Antibody substitutions against a Lachnospiraceae LpdD-like protein

An arginine in a loop, near a hydrophobic patch, marks this site on the LpdD-like chaperone-like domain-containing protein from Lachnospiraceae. All structures and binding effects here are computed estimates that await experimental testing.

Target: MKTFACNGEWRGRRITASVLVLDQGIRVDLYGGDLPHIGAVSAVSCDKRLETILFPGHREAALSESWAASLNRQTGMPVAVTAGIHYDGVTRADIEEIVKVTEEMRKQVMEKISLL

Starting antibody Fv: VH: EVQLLESGGGLVQPGGSLRLSCAASGFISSVDEMSWVRQAPGKGLEWVSSIILLNGKTYYADSVKGRFTISRDNSKNTLYLQMNSLRAEDTAVYYCARLNGLDLGPVTDDPVWGQGTTVTVSS VL: QAVLTQPASLSASPGASASLTCTLRSGINVGDYDIYWYQQKPGSPPQYLLRYKSDSDKQQGSGVPSRFSGSKDASANAGILLISGLQSEDEADYYCMIYDNHRNVFGGGTKLTVL

This is the structural model for those sequences.
């Protein structure tokens, strides 16, 4: 069992991916910004079936799904991902920048997992 | 700054097909969710379908599921609604809209609506 | 049961206030949702007015007068659009909307008459 974190930053606020690697699974908590929370939960089983719970009023499903699918594809293991990132007063262009930060973080997480 | 323009409406018989287009001018972000919303004569607004641009996932109202298909052409900044097996109750003004998207906080950009295109399903 | 319920019509005098309600069905909580409000005049597409989640999380549409404001009544499980200082041009149809589980859910609309 190994744990590690990967951090990114946007507009002076941290975004964190807390990663737990188990013998037969990976858990990720992706959170940050002005108000870290849980907005969506996605899981991919070893049969590649993706399931998502989207909490009322939230829209982070694309993040949790992308991370779960990518890590499942890389490892063949079951993956569960929570996502909850919130920034006050953002434009659509700002959100696109934040997504790019999370994509770079995902690449770093995938690299660290490959070295285990 | 974003403008949406629908086209492709017209008169069609029940059981027929029609394809609507929505041309976007200005910036449409990969994090946007694009939607079709319709309004039957004298009635309220009804959401029809959405596509999430980031991952291409599509969603449909129960009333159109299996008959309508939302899609996009990334190279032309164009959204489509393919409508098959049309019924009289599908008669409406069809709006293209950018109502929301991936939400990482309160969005400061306003929702955007097109002017609408009229579909009439009549024998 | 409809997800969002709005009264079909409401009348108010010029200069008065109108309080338009948007009631969520049982099983979901108004506190969890952004409530979007749109104005529509005959022959025109909807016009965005505002979004309200809380006093610290809200947004006025571009060019929308401050006499339009949003709030919530938690005990009634309802979003509220308040229009103060009613003017004749406020006569229109008003729709609320929530985003729920990848769906854009609209209320049935309220026709506001300014007499």
């Amino acid at each position: 069992m190994k744990t590690f974190a990967c951090n990114g930053e946007w507009r002076g606020r941290r975004i964190t991916a807390s990663v737990l690697v188990l013998d037969q699974g990976i858990r990720v908590d992706l959170y940050g910004g002005d108000l870290p929370h849980i907005g969506a939960v996605s899981a991919v089983s070893c049969d590649k079936r993706l399931e998502t719970i989207l909490f009322p009023g939230h829209r982070e499903a694309a993040l949790s799904e992308s991370w779960a699918a990518s890590l499942n594809r890389q490892t063949g293991m079951p993956v569960a991902v929570t996502a909850g990132i919130h920034y006050d007063g953002v434009t659509r262009a700002d959100i696109e920048e934040i997504v790019k930060v999370t994509e770079e973080m995902r690449k770093q997480v995938m690299e660290k997992i490959s070295l285990l | 700054e974003v403008q949406l323009l629908e086209s492709g409406g017209g008169l069609v018989q029940p059981g027929g097909s029609l394809r609507l287009s929505c041309a976007a001018s200005g910036f449409i972000s990969s994090v946007d969710e694009m939607s079709w919303v319709r309004q039957a004569p004298g009635k309220g607004l009804e959401w029809v379908s959405s596509i999430i641009l980031l991952n291409g996932k599509t969603y449909y109202a129960d009333s159109v599921k299996g008959r309508f298909t939302i899609s996009r052409d990334n190279s032309k900044n164009t959204l489509y609604l393919q409508m098959n097996s049309l019924r009289a109750e599908d008669t409406a003004v069809y709006y293209c809209a950018r109502l929301n998207g991936l939400d990482l906080g309160p969005v400061t950009d306003d929702p955007v609506w097109g002017q609408g295109t009229t579909v009439t399903v009549s024998s | 049961q409809a997800v969002l319920t709005q009264p079909a019509s409401l009348s108010a005098s010029p200069g008065a206030s109108a309080s338009l309600t948007c009631t969520l069905r049982s099983g979901i909580n108004v506190g969890d949702y952004d409530i979007y409000w749109y104005q529509q005049k005959p022959g025109s597409p909807p016009q965005y007015l505002l979004r309200y989640k809380s006093d610290s999380d809200k947004q006025q549409g571009s060019g929308v007068p401050s006499r339009f404001s949003g709030s919530k009544d938690a005990s009634a499980n309802a979003g509220i659009l308040l229009i103060s200082g009613l003017q004749s041009e406020d006569e229109a149809d008003y729709y609320c909307m929530i985003y729920d589980n990848h769906r854009n859910v609209f209320g049935g609309g309220t026709k506001l008459t300014v007499l």

That arginine is Arg59, and the patch includes Ile85, Ile95 and Ile98. Antibody residues are marked VH or VL and numbered sequentially along each chain; unmarked residues are the target's. Each variant is built on and compared with the running best, initially the starting antibody.

What follows from VH p.Ser29Asp/p.Leu104Asp with VL p.Asp32Leu/p.Tyr36Trp? The original residues contact, respectively, Glu96, the patch, Pro56 and Arg59.

Prediction: The variant underperforms severely in silico, with no reliable placement. Burying a charge among isoleucines is one plausible cause.

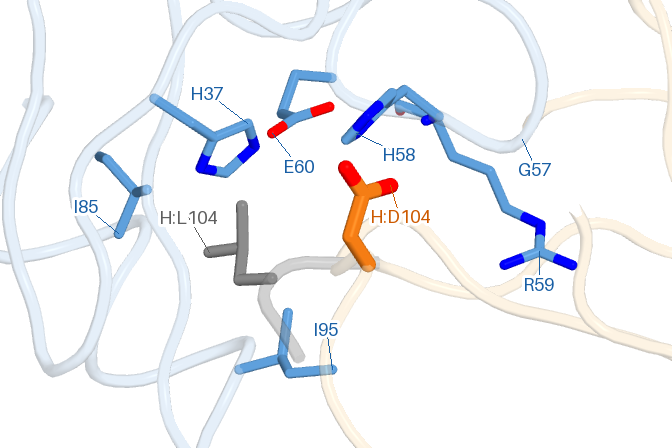
VH p.Leu104Asp overlaid on the earlier pose near Arg59, Ile85 and Ile95 (old side chain gray, new orange, target blue). Only one of the repeated predictions is pictured each time, with dashes for its possible hydrogen bonds; the text counts only contacts that most of the models share.

What about VH p.Phe27Leu/p.Gly101Lys/p.Leu104Val with VL p.Tyr99Phe? VH Phe27 grazes Glu96, VH Leu104 occupies the patch, and the others border Arg59.

Prediction: The set is predicted to be neutral. VH Val104 keeps the patch contact and a backbone hydrogen bond to Tyr87, suggesting that a smaller hydrophobic residue can serve.

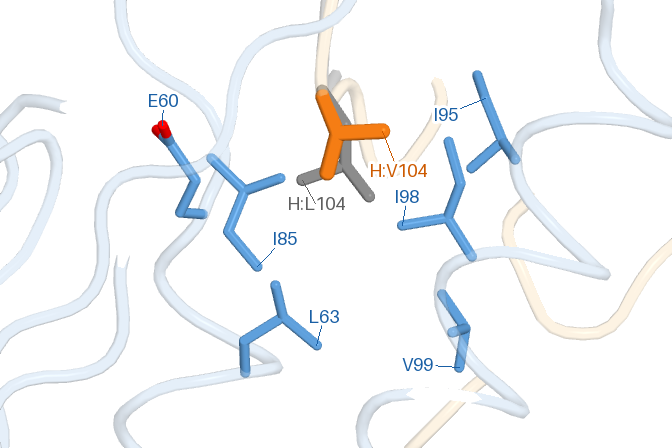
VH p.Leu104Val among Ile85, Ile95 and Ile98.

Does VL p.Asp32Ser matter, where the aspartate rests against Pro56?

Prediction: It is neutral in silico. Serine also meets Pro56, so the charge seems dispensable.

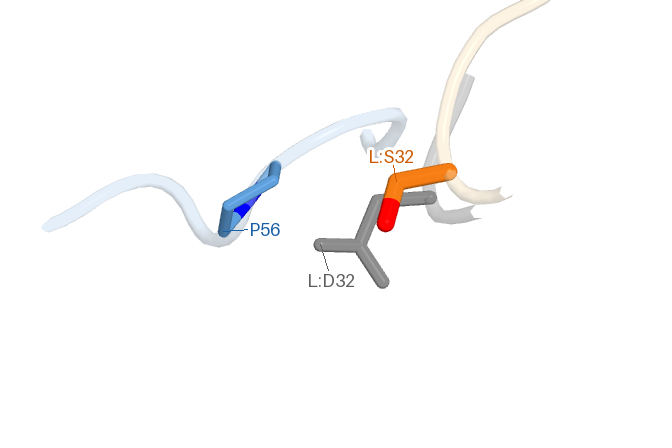
VL p.Asp32Ser beside Pro56.

How does VH p.Ser29Asn/p.Gly105Met/p.Asp109Thr with VL p.Tyr36Gln fare? The originals respectively hydrogen-bond to Glu96, skim Tyr87, pair with Arg92 and hydrogen-bond to Arg59.

Prediction: The combination is predicted to be strongly deleterious and yields no dependable structure. Lost polar contacts or crowding by methionine could be responsible.

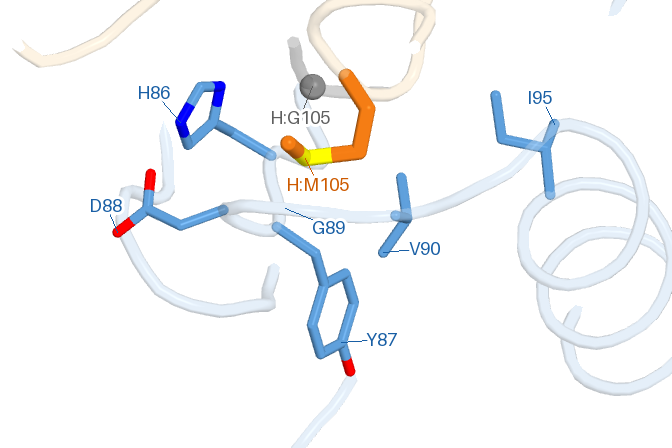
VH p.Gly105Met near His86, Tyr87 and Val90.

What does VH p.Leu104Tyr do? This CDR-H3 leucine lies against Ile95 and Ile98.

Prediction: It outperforms in silico and becomes the running best. Tyrosine also reaches Leu63, Ile85 and Val99. Broader packing probably outweighs the lost salt bridge between VH Asp103 and Arg59, at least in this background.

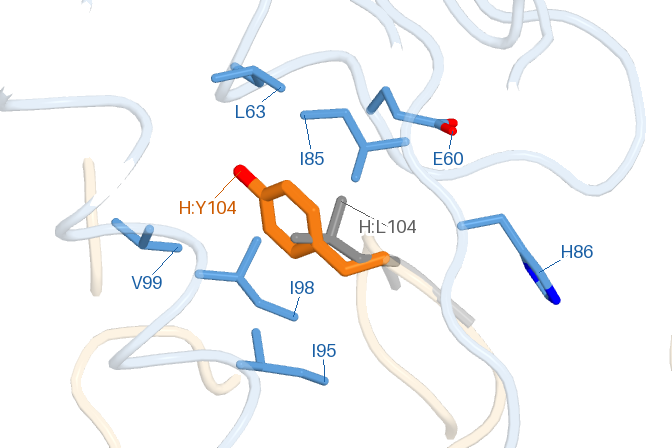
VH p.Leu104Tyr among Leu63, Ile85, Ile98 and Val99.

What comes of VH p.Asp109Trp with VL p.Asp32Leu? The first aspartate forms a salt bridge with Arg92; the second touches Pro56.

Prediction: The pair underperforms in silico. Both new residues touch the same partners, but tryptophan cannot balance the arginine's charge, a possible cost.

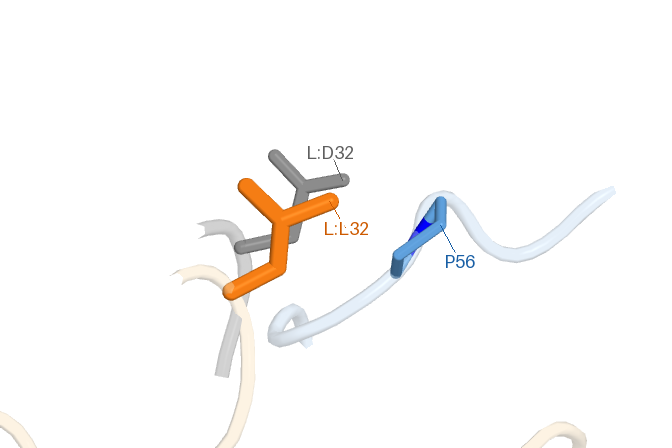
VL p.Asp32Leu beside Pro56.

And VH p.Lys57Gln/p.Asp103Lys/p.Val107Glu/p.Thr108Ser? In order, the originals pair with Glu65, contact Arg59 and Glu60, graze Arg92, and bond to Val90's backbone.

Prediction: A strongly deleterious effect is predicted. VH Glu107 gains a salt bridge to Arg59, but losing the Glu65 bridge and the Val90 backbone bond may matter more.

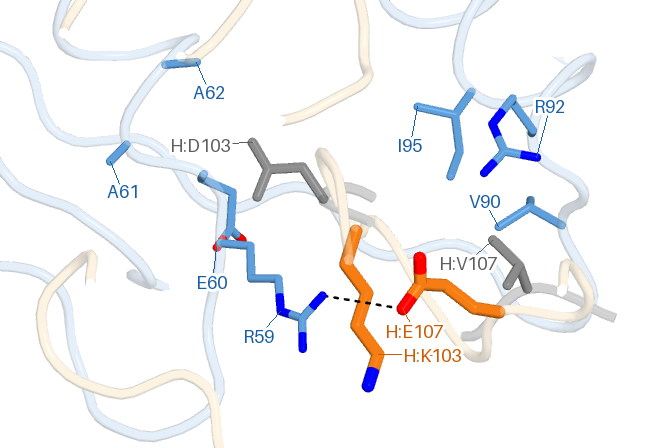
VH p.Asp103Lys/p.Val107Glu near Arg59, Glu60 and Arg92.

How does VH p.Gly101Ala/p.Pro106Ser compare? The glycine backbone bonds to Arg59, and the proline leans on His86.

Prediction: The pair is predicted to be beneficial and is carried forward. VH Ala101 meets Arg92, while VH Ser106 makes backbone hydrogen bonds with Tyr87, Gly89 and Val90. Unlike proline, serine has an amide hydrogen to donate, which may help.

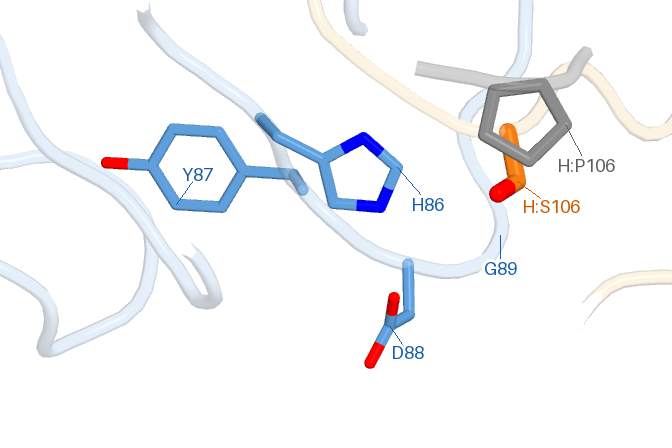
VH p.Pro106Ser beside His86, Tyr87 and Gly89.

What happens with VH p.Val31Ser/p.Asn100Leu? The valine contacts Arg92, Ile95 and Glu96; the asparagine hydrogen-bonds to Arg59.

Prediction: This variant underperforms in silico. Serine retains only Ile95, and Arg59 loses hydrogen bonds from VH position 100 and VL Tyr36. Either loss could contribute.

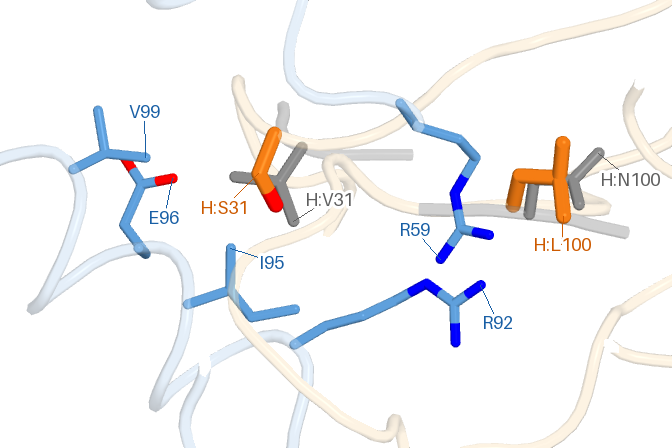
VH p.Val31Ser/p.Asn100Leu near Arg59, Ile95 and Glu96.

What of VH p.Val31Thr/p.Asn100His/p.Ser106Pro with VL p.Tyr99Trp? The valine meets the Ile95 helix, the serine bonds to the Tyr87 loop, and the others contact Arg59.

Prediction: Together they are predicted to be deleterious. Proline gives up the backbone bonds and threonine covers less of the helix, both plausible penalties.

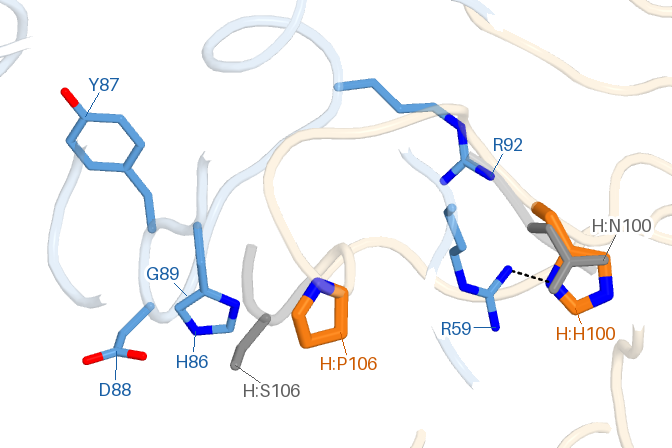
VH p.Asn100His/p.Ser106Pro near Arg59, His86 and Tyr87.

Where does VH p.Leu54Tyr/p.Asn100His/p.Ser106Asp with VL p.Asp100His lead? The originals respectively brush Val99, bond to Arg59, bond to the Tyr87 loop and graze Gly57.

Prediction: The variant outperforms in silico and becomes the running best. VH Tyr54 lies against Val99 and hydrogen-bonds to Glu103, while VH His100 rests on Arg59. VH Asp106 keeps backbone bonds despite the like charge of nearby Asp88, and VL His100 makes no lasting contact. The added helix contact may help, though no substitution is isolated.

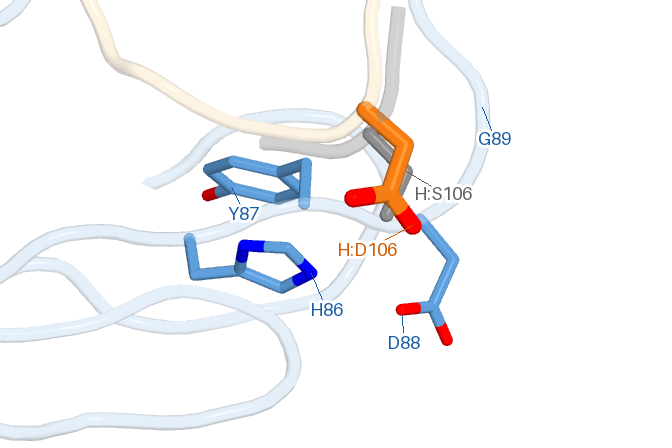
VH p.Ser106Asp beside Tyr87 and Asp88.

What results from VH p.Ile52Met/p.Asp103Asn/p.Thr108Ile with VL p.Asp32Leu? In order, the originals skim Ala62, bond to Arg59's backbone, bond to Val90's backbone and touch Pro56.

Prediction: The set underperforms in silico. Packing grows, but the side-chain hydrogen bonds to both backbones disappear, suggesting that bulk replaces them poorly.

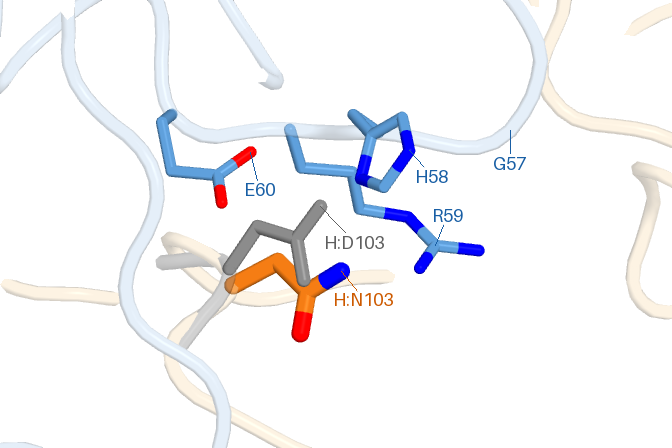
VH p.Asp103Asn beside Arg59 and Glu60.

How about VH p.Thr58Ile/p.Tyr104Leu/p.Asp106Pro with VL p.His100Asp? The tyrosine fills the patch, VH Asp106 bonds to Tyr87 and Val90, and the others lack stable contacts.

Prediction: The net effect is predicted to be neutral. Leucine covers less and proline loses the Tyr87 bond, but VH Tyr54 gains Ala62 and Leu63, perhaps compensating.

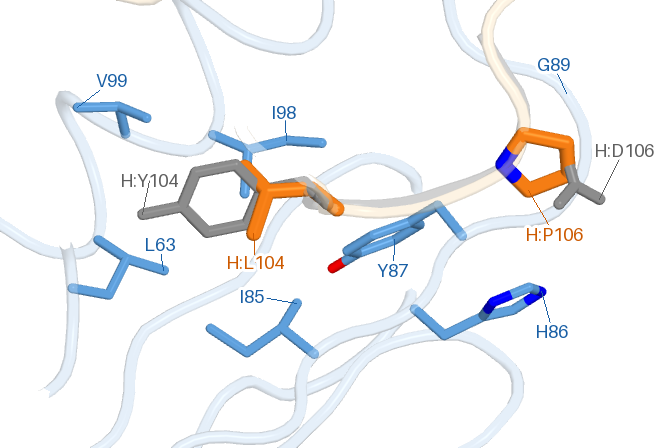
VH p.Tyr104Leu/p.Asp106Pro near Ile85, Tyr87 and Ile98.

And VH p.Tyr104Leu alone? Besides filling the patch, the tyrosine hydrogen-bonds to Thr102.

Prediction: The reversal is neutral in silico. Leucine keeps Ile85 and Ile98, while VH Val31 picks up Val99. Tyrosine's earlier advantage apparently depends on its surroundings.

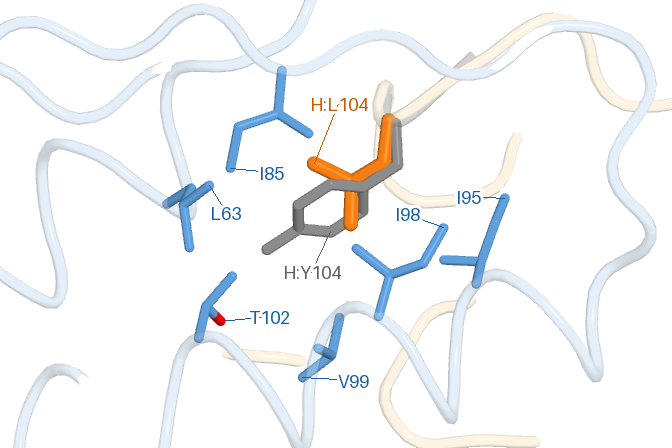
VH p.Tyr104Leu near Ile85, Ile98 and Thr102.

What is the effect of VL p.Tyr33Thr? This CDR-L1 ring lies over Pro56 and Gly57.

Prediction: It is predicted to be strongly deleterious. Threonine makes no stable contact, probably because it is too short to replace a flat ring against this loop.

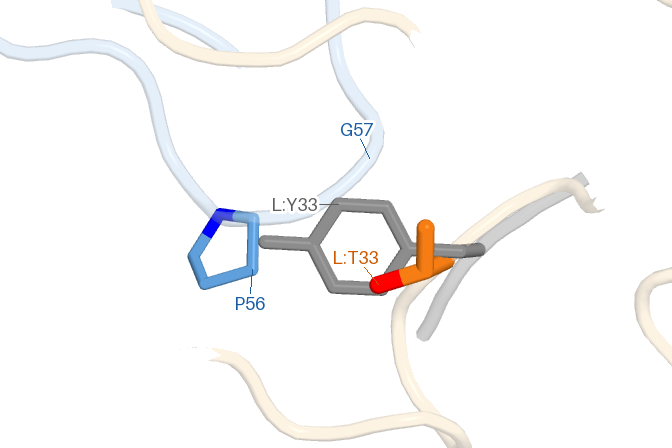
VL p.Tyr33Thr beside Pro56 and Gly57.

How does VH p.Glu33Asp/p.Tyr104Ala/p.Gly105Leu/p.Asp106Arg perform? The glutamate grazes Arg59, the tyrosine fills the patch, and the other two follow the Tyr87 loop.

Prediction: It underperforms in silico. VH Leu105 reaches Ile95 and VH Arg106 bonds to His86, but alanine abandons the tyrosine's hydrophobic contacts, a likely cost.

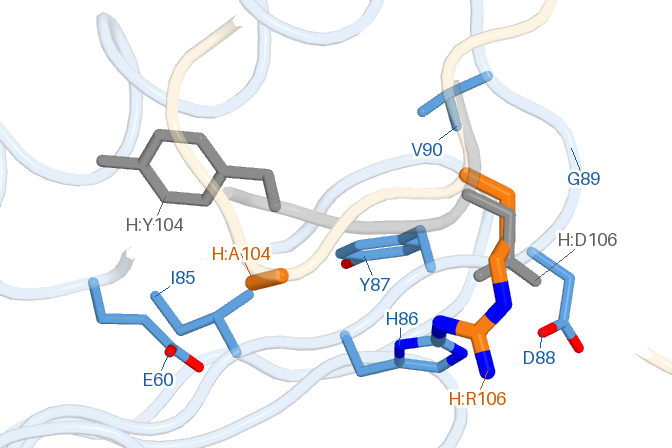
VH p.Tyr104Ala/p.Asp106Arg near Ile85, His86 and Asp88.

What does VH p.Phe27Gly/p.Ile52Val/p.Thr58Ile/p.Tyr104Leu bring? The phenylalanine brushes Glu96, the isoleucine skims Ala62, the threonine lacks stable contacts, and the tyrosine occupies the patch.

Prediction: The set is predicted to be beneficial and is kept. VH Leu104 holds the patch, VH Tyr54 and VH Asn55 settle against Ala62, and the latter hydrogen-bonds to Glu65. CDR-H2 may sit better, but the substituted residues' own contacts do not explain the gain.

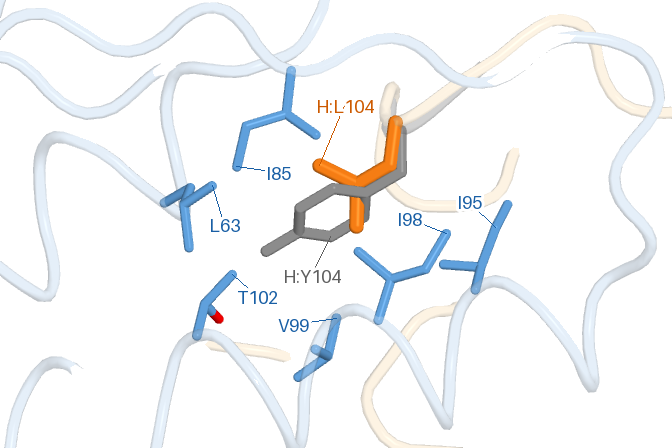
VH p.Tyr104Leu among Ile85, Ile95 and Ile98.

This last variant is the overall best and far outperforms the start in silico. It carries VH p.Phe27Gly/p.Ile52Val/p.Leu54Tyr/p.Thr58Ile/p.Asn100His/p.Gly101Ala/p.Pro106Asp and VL p.Asp100His.

Final antibody: VH: EVQLLESGGGLVQPGGSLRLSCAASGGISSVDEMSWVRQAPGKGLEWVSSIVLYNGKIYYADSVKGRFTISRDNSKNTLYLQMNSLRAEDTAVYYCARLHALDLGDVTDDPVWGQGTTVTVSS VL: QAVLTQPASLSASPGASASLTCTLRSGINVGDYDIYWYQQKPGSPPQYLLRYKSDSDKQQGSGVPSRFSGSKDASANAGILLISGLQSEDEADYYCMIYHNHRNVFGGGTKLTVL

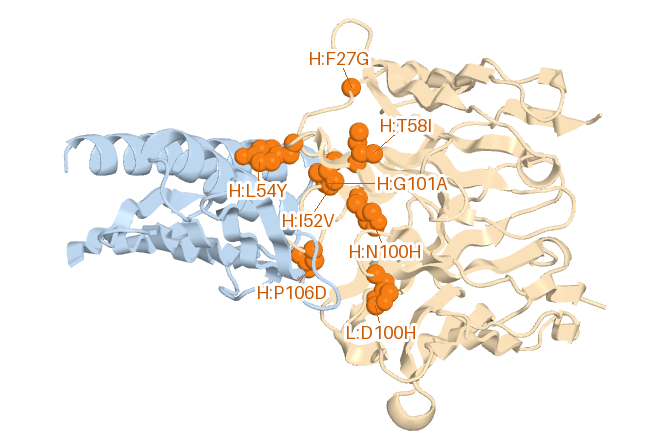
The final complex, target pale blue and antibody pale orange, with side chains that differ from the start as orange spheres.

What does this target want from a binder? The predictions favor tyrosine at VL 33 over Pro56 and Gly57, and a substantial hydrophobic side chain, such as leucine or tyrosine, at VH 104. With less certainty, since these changed in groups, they favor tyrosine at VH 54 reaching Glu103, valine at VH 31, and backbone pairing from VH 106 to the Tyr87 loop. The same caution applies to keeping the polar partners: VH Lys57 for Glu65, VH Asp103 for Arg59, VH Thr108 for Val90 and VH Asp109 for Arg92.

The predictions argue against removing the VL 33 ring and, more tentatively, against aspartate or alanine at VH 104, bulk at VH 105, and trading hydrogen bonds for hydrophobic contact.